Minibinder edits against an aldehyde ferredoxin oxidoreductase domain

The target was the aldehyde ferredoxin oxidoreductase C-terminal domain-containing protein from the TACK group.

Target sequence: MTGERIFNLERCYNIRDAELTRKDDYLPEREFEEPLTIGPAKGTVLSKEDFEKELDEYYELRGWDKTTGRPTKAKLEELGLADVAETLIKLGLIQ

Starting binder: SFKRFVLNRLRHKRRMARRRLAYLKRHGFSEEDQRRARSLLSRYSKILKNFSADDAEEFDELMRLGAKFLKVIREARAQ

Backbone model:
């Protein structure tokens, strides 16, 4: 079993049991309001737009739906988790 | 091996949960939210300590505790 398979399985548990969604991948809102206190970007406010763009790119790499942050049916089938995908579809949690 | 891979993944989740708990403390989140998160992490750590990757019931319980921890973090951030 690949590392990608277990990583996606763990996410599916969080989807089933906690209805994990895109919002759960966000930094706390204050991180977009307060200047950074360390690092090369010290004194700047983290751009929410840049964060969301990076998150979209992350979902693209993972084969996850950008709106929900949940694995696509196709990704789960690729990973040998088709039965998990069918369960989540029946629950209305993924498409 | 698969067994080692699963254990390493579960230990990684424990490390990330510890970091999230430290974030709650550092940023002055309520004592109740910190207590709830700490309790779930303690239960997770106890099961993981003697966990066999072949134990489906313990694996399921670890996953359920992870989802409950996510809910606590979500609720804390929403306040």
């Amino acid at each position: 079993m690949t590392g990608e398979r277990i990583f996606n399985l763990e996410r599916c548990y969080n989807i089933r049991d906690a209805e994990l969604t895109r919002k759960d991948d966000y930094l706390p809102e204050r991180e977009f309001e307060e200047p950074l206190t360390i690092g090369p970007a010290k004194g700047t406010v983290l751009s929410k737009e840049d964060f969301e763009k990076e998150l979209d790119e992350y979902y693209e790499l993972r084969g996850w739906d950008k709106t929900t942050g949940r694995p696509t049916k196709a990704k789960l089938e690729e990973l040998g988790l088709a039965d998990v995908a069918e369960t989540l579809i029946k629950l209305g949690l993924i498409q | 091996s698969f067994k080692r891979f699963v254990l390493n993944r579960l230990r990684h989740k424990r490390r990330m949960a510890r970091r999230r708990l430290a974030y709650l403390k550092r940023h002055g989140f309520s004592e109740e939210d910190q207590r709830r998160a700490r309790s779930l992490l303690s239960r997770y750590s106890k099961i993981l300590k003697n966990f066999s990757a072949d134990d489906a019931e313990e694996f399921d319980e670890l996953m359920r505790l992870g989802a409950k921890f996510l809910k606590v973090i979500r609720e804390a951030r929403a306040q």

All structures and binding effects here are model predictions, not experimental findings.

Step 1 made F29→Y in a loop of the starting binder, the first reference, which had no reliable pose and so no assignable contacts. Mutant: F29→Y; predicted classification: affinity-reducing. The variant could not be placed either, leaving the decline unexplained.

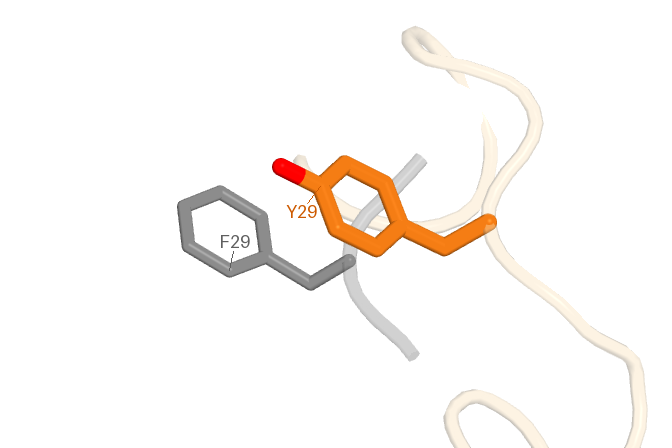
F29→Y, with no target residue near enough to draw; close-ups show old side chains in gray, new ones in orange and target residues in blue. These views use one predicted model apiece and draw its polar contacts as dashes; the text follows the consensus of the predictions, so the two can differ.

Step 2 made F59→L, A67→I and R77→W in binder helix 3, again without known contacts. As far as binding the target went, the set was predicted to be detrimental. No dependable pose emerged.

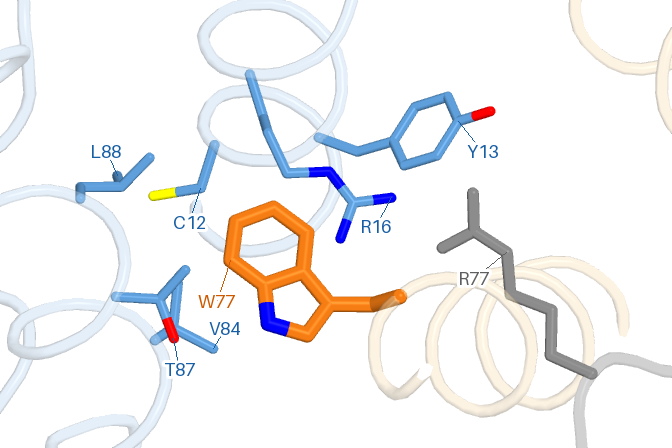
R77→W, overlaid near target Y13, R16 and L88.

Step 3 made R74→K in helix 3 of the still unplaced binder. Predicted binding after this edit was far stronger, and the variant became the reference. K74 hydrogen-bonded to the backbone of target A18 and E19, and packed against target D24, forming a salt bridge. Both side chains are positive, so lysine's compact amine probably fitted this cluster of oxygens better than arginine's broad guanidinium.

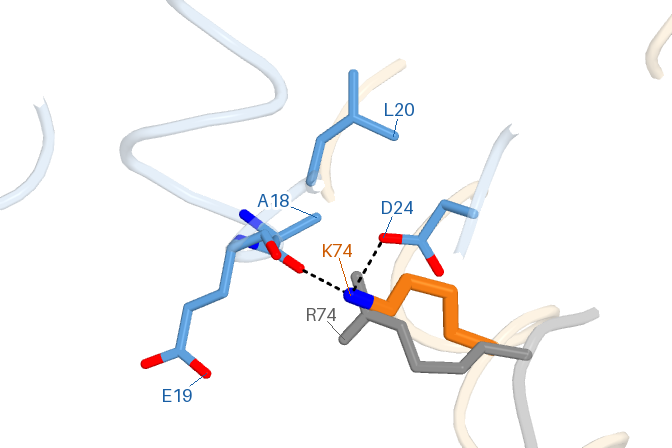
R74→K with target A18, E19, L20 and D24.

Step 4 made F2→V and F5→Q in helix 1, and R64→Y in helix 3. The phenylalanines had rested on target T2 and G3 respectively, and R64 on target Y13, near the like-charged target R16. Mutant: all three edits; predicted classification: strongly affinity-reducing. The pose became uncertain. Losing aromatic cover over the target's N-terminus may have contributed.

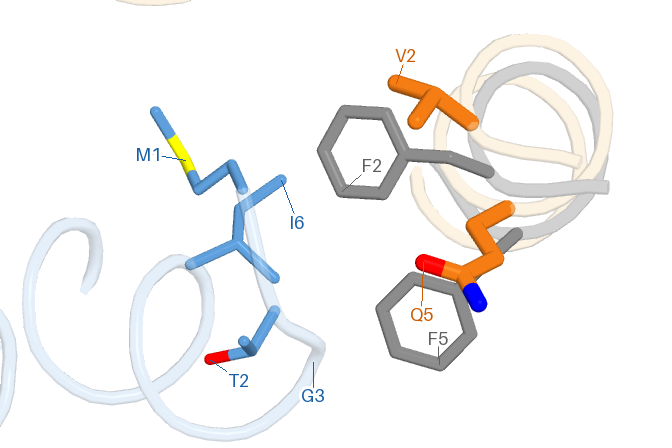
F2→V and F5→Q, overlaid beside target M1, T2, G3 and I6.

Step 5 made K13→E, D60→R and L70→I. Binder K13 had formed a salt bridge with target E10, D60 had hydrogen-bonded to target Y13, and L70 had lain against target N14, A18 and L20. For binding the target, the combination was predicted to be highly detrimental. No reliable pose remained. Plausibly, the new glutamate repelled target E10, while arginine could not replace aspartate as a hydrogen-bond acceptor.

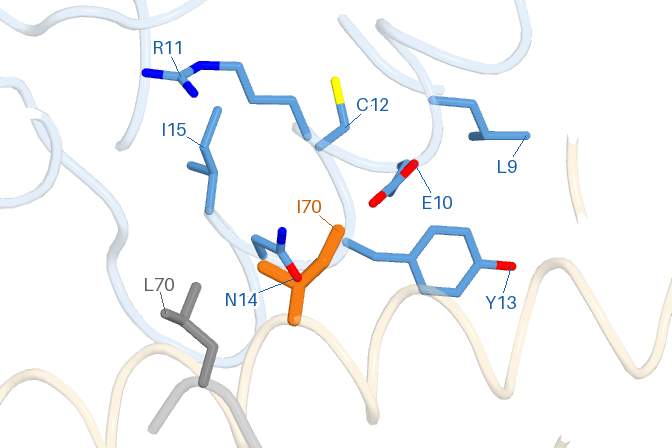
L70→I, overlaid with target residues L9 through I15.

Step 6 made R9→H and K13→L. Both old residues had formed salt bridges with target E10, and R9 had also leaned on target F7. Modelled binding afterward was far weaker, with no trustworthy pose. Removing both positive partners at once may have left that glutamate uncompensated.

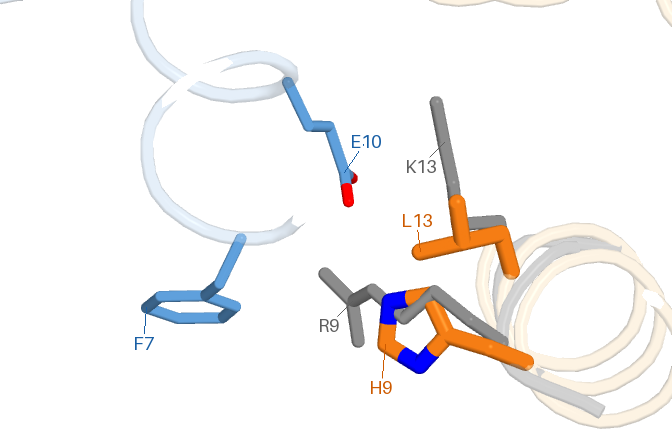
R9→H and K13→L, overlaid by target F7 and E10.

Step 7 made F5→K, D60→E and R64→K. F5 had touched target G3, while D60 and R64 had both met target Y13. Mutant: the triple substitution; predicted classification: strongly affinity-reducing. K5 held no lasting contact, E60 touched the tyrosine without a hydrogen bond, and K64 only grazed target R16 and D17. Both helix 3 edits preserved charge, suggesting that length and shape mattered around the tyrosine, though the lost phenylalanine may also have counted.

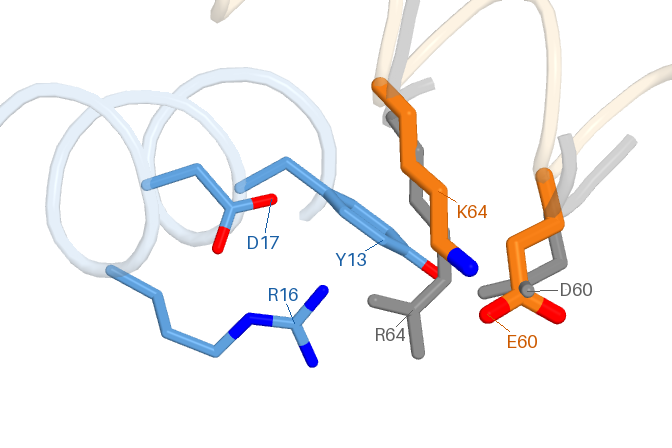
R64→K and D60→E with target Y13, R16 and D17.

Step 8 made R9→Y, M63→Q and K74→L. R9 had paired with target E10, M63 had packed on target E10 and Y13, and K74 had engaged target A18, E19 and D24. As far as binding went, these edits were computed to be very detrimental. The binder could no longer be placed. Leucine offers neither side-chain hydrogen bonds nor charge, making position 74 a likely contributor.

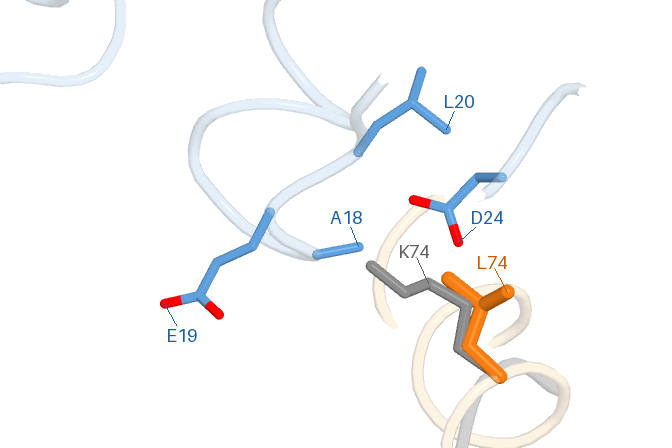
K74→L, overlaid near target A18, E19, L20 and D24.

Step 9 made K13→M, F59→P and R64→H. The old residues had contacted target E10, target I6 and L9, and target Y13, respectively. Predicted binding after the edits was much weaker, and the pose was unresolved. Proline lacks a backbone NH and may have distorted helix 3, besides removing a large hydrophobic contact.

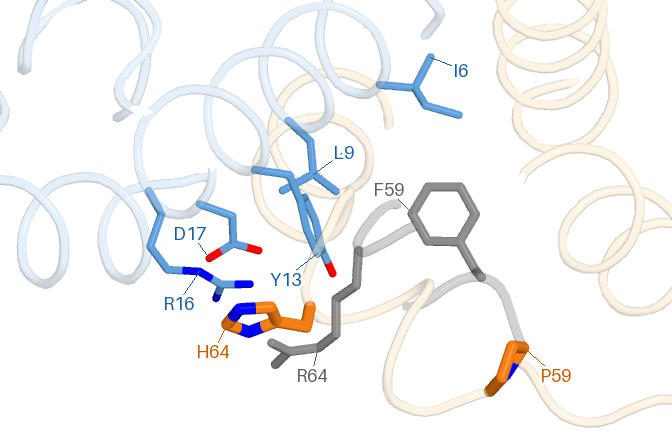
R64→H and F59→P, overlaid with target I6, L9, Y13 and R16.

Step 10 made K13→F, at a salt bridge to target E10, and M63→I, where methionine had spanned target E10 and Y13. Mutant: the pair; predicted classification: strongly affinity-reducing. No firm pose was found. Short, branched isoleucine may have lacked methionine's reach, or the new ring may have crowded the glutamate.

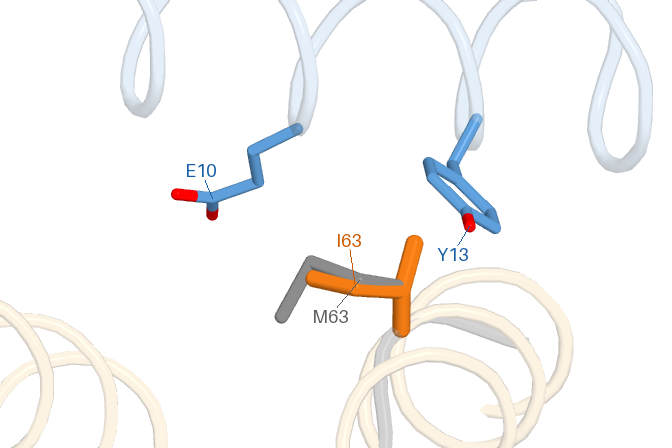
M63→I, overlaid beside target E10 and Y13.

Step 11 made F2→Y and M63→K, replacing contacts with target T2 and with target E10 and Y13. For target binding, the pair was predicted to be highly detrimental, leaving no credible pose. Although lysine could in principle pair with the glutamate, position 63 may have needed an uncharged packing surface.

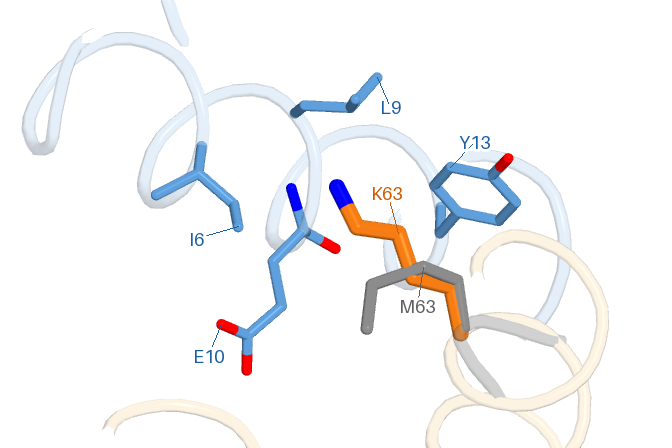
M63→K, overlaid among target I6, L9, E10 and Y13.

Step 12 made F59→L, R64→Q and A67→S. F59 had covered target I6 and L9, R64 had lain on target Y13, and A67 had touched target D17. Computed binding afterward was far weaker. L59 kept only target I6, and Q64 stayed on the tyrosine. S67 touched target Y13, N14 and D17, hydrogen-bonding to the last. Elsewhere, binder M63 reached target L9, K71 reached target D17, and K68 came near the like-charged target R16. Reduced hydrophobic cover and that repulsion may have outweighed the added contacts.

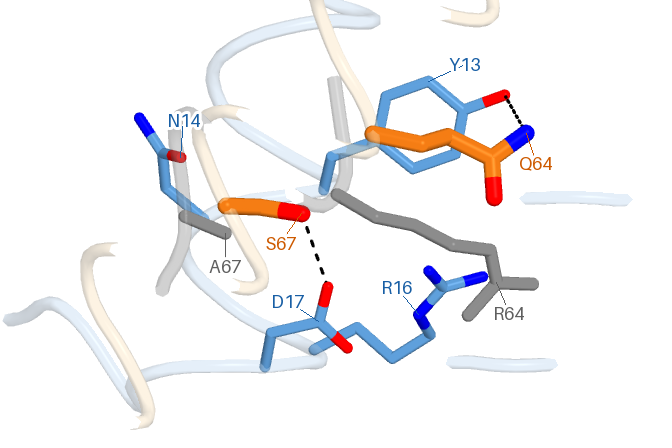
A67→S and R64→Q with target Y13, N14, R16 and D17.

Step 13 made F2→D, E58→K and G66→N. F2 had rested on target T2, E58 had made no lasting contact, and G66 had skimmed target N14. Mutant: these three edits; predicted classification: affinity-enhancing. All were carried into the new reference. D2 and K58 had no stable partner, and N66 still only brushed the target asparagine. Binder R9 gained packing on target E10, while L70 lost target A18. These contacts did not explain the gain, though replacing a helical glycine may have steadied the binder. The ring at position 2 appeared dispensable, shifting suspicion in steps 4 and 11 toward the other edits.

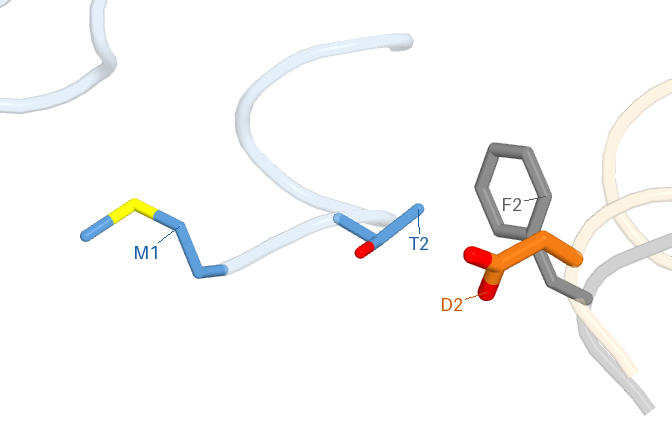
F2→D with target M1 and T2.

Step 14 made F5→I, D60→E and M63→I. F5 now lay on target G3 and I6, D60 had hydrogen-bonded to target Y13, and M63 had spanned target E10 and Y13. As far as binding went, the set was predicted to be very detrimental. The pose became unreliable. All three positions had featured in earlier losses, hinting at tight shape requirements without singling one out.

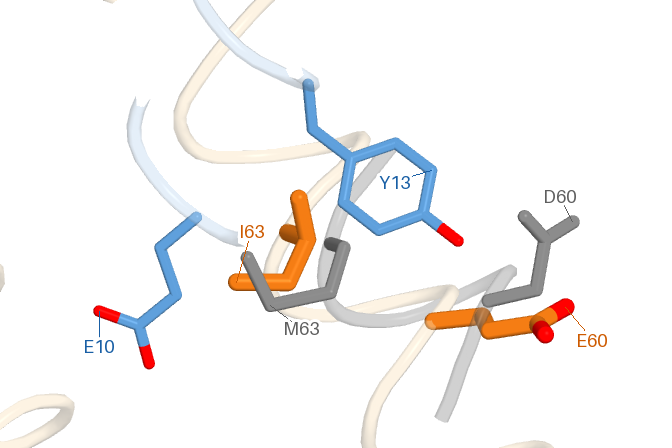
M63→I and D60→E, overlaid near target E10 and Y13.

Step 15 made K13→L, at the salt bridge to target E10, and N50→T in helix 2, which had no lasting target contact. Predicted binding after these edits was stronger, and both entered the reference. L13 packed on the glutamate, while T50 remained without a partner. Binder A67 gained target N14, and R9 lost its packing on target E10 but kept the salt bridge. One positive partner apparently sufficed, with helix-friendly leucine supplying packing, although T50 may have shared the credit. This pointed to R9→H as the likelier problem in step 6.

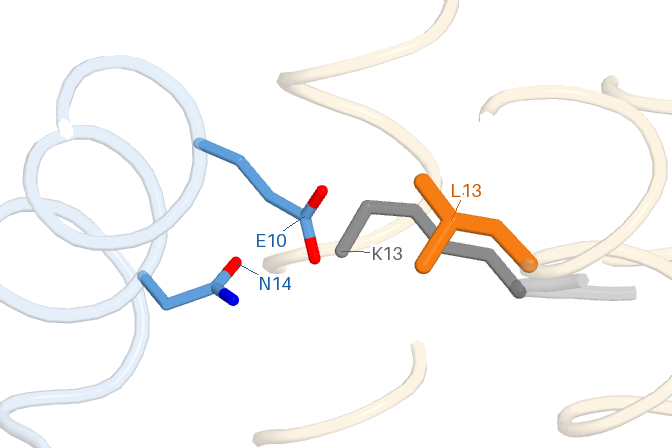
K13→L with target E10 and N14.

Step 16 made R18→K in helix 1 and E57→V in helix 3, where neither old residue had a persistent target contact. Mutant: the double substitution; predicted classification: strongly affinity-reducing. The new residues also lacked partners, yet the pose shifted. Direct contacts offered no explanation, though valine's poor helix propensity might have unsettled the binder.

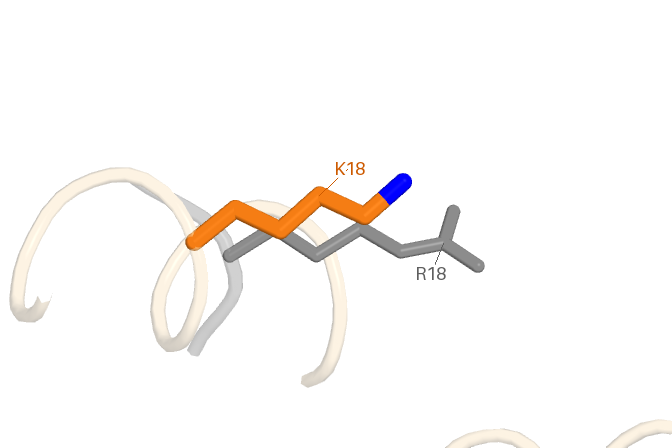
R18→K, with no target residue near enough to draw.

Step 17 made R9→Q, L13→V and K71→Y. R9 had met target F7 and E10, L13 had packed on target E10, and K71 on target A18. For binding the target, the edits were predicted to be highly detrimental. No dependable pose survived. Loss of the glutamate's remaining salt bridge was a plausible cause, consistent with the other replacements of R9.

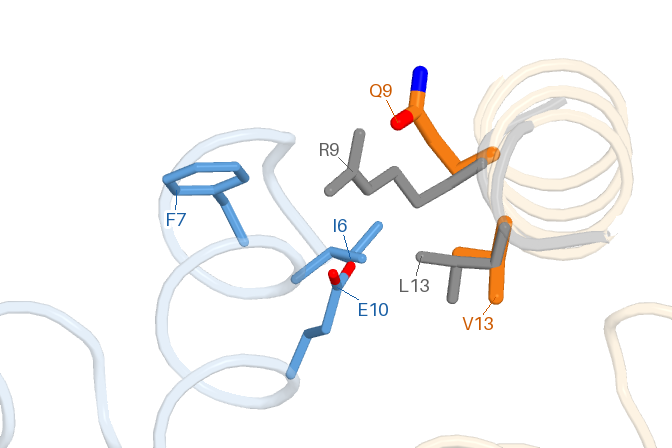
R9→Q and L13→V, overlaid with target I6, F7 and E10.

The best design was the step 15 reference, carrying F2→D, K13→L, N50→T, E58→K, G66→N and R74→K. Its predicted binding was far better than the start's, with a confidently modelled interface in which binder D2 now hydrogen-bonded to the backbone of target M1.

Final binder: SDKRFVLNRLRHLRRMARRRLAYLKRHGFSEEDQRRARSLLSRYSKILKTFSADDAEKFDELMRLNAKFLKVIKEARAQ

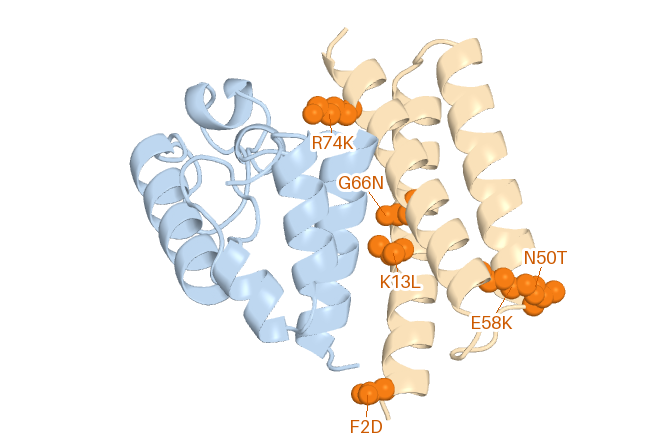
The whole final complex, with the target pale blue, the binder pale orange and side chains differing from the start as orange spheres.

The predictions favored a binder engaging this target through helices 1 and 3. The clearest preference was lysine at position 74, meeting target D24 and the backbone of target A18 and E19. The other preferences were inferred from combined edits and retained contacts. Target E10 suited one positive partner, R9, with L13 and flexible, uncharged M63 packing alongside. Target Y13 suited the short acceptor D60, flanked by M63 and R64. Target G3, I6 and L9 suited hydrophobic cover from F5, V6 and F59, while A67, L70 and K71 lined target N14, D17 and A18.

The predictions disfavored removing the charge at binder positions 9 or 74, placing an acid opposite target E10, and putting proline in helix 3. They also argued against assuming that similar residues were interchangeable around target Y13, or that positions without target contacts were free to change.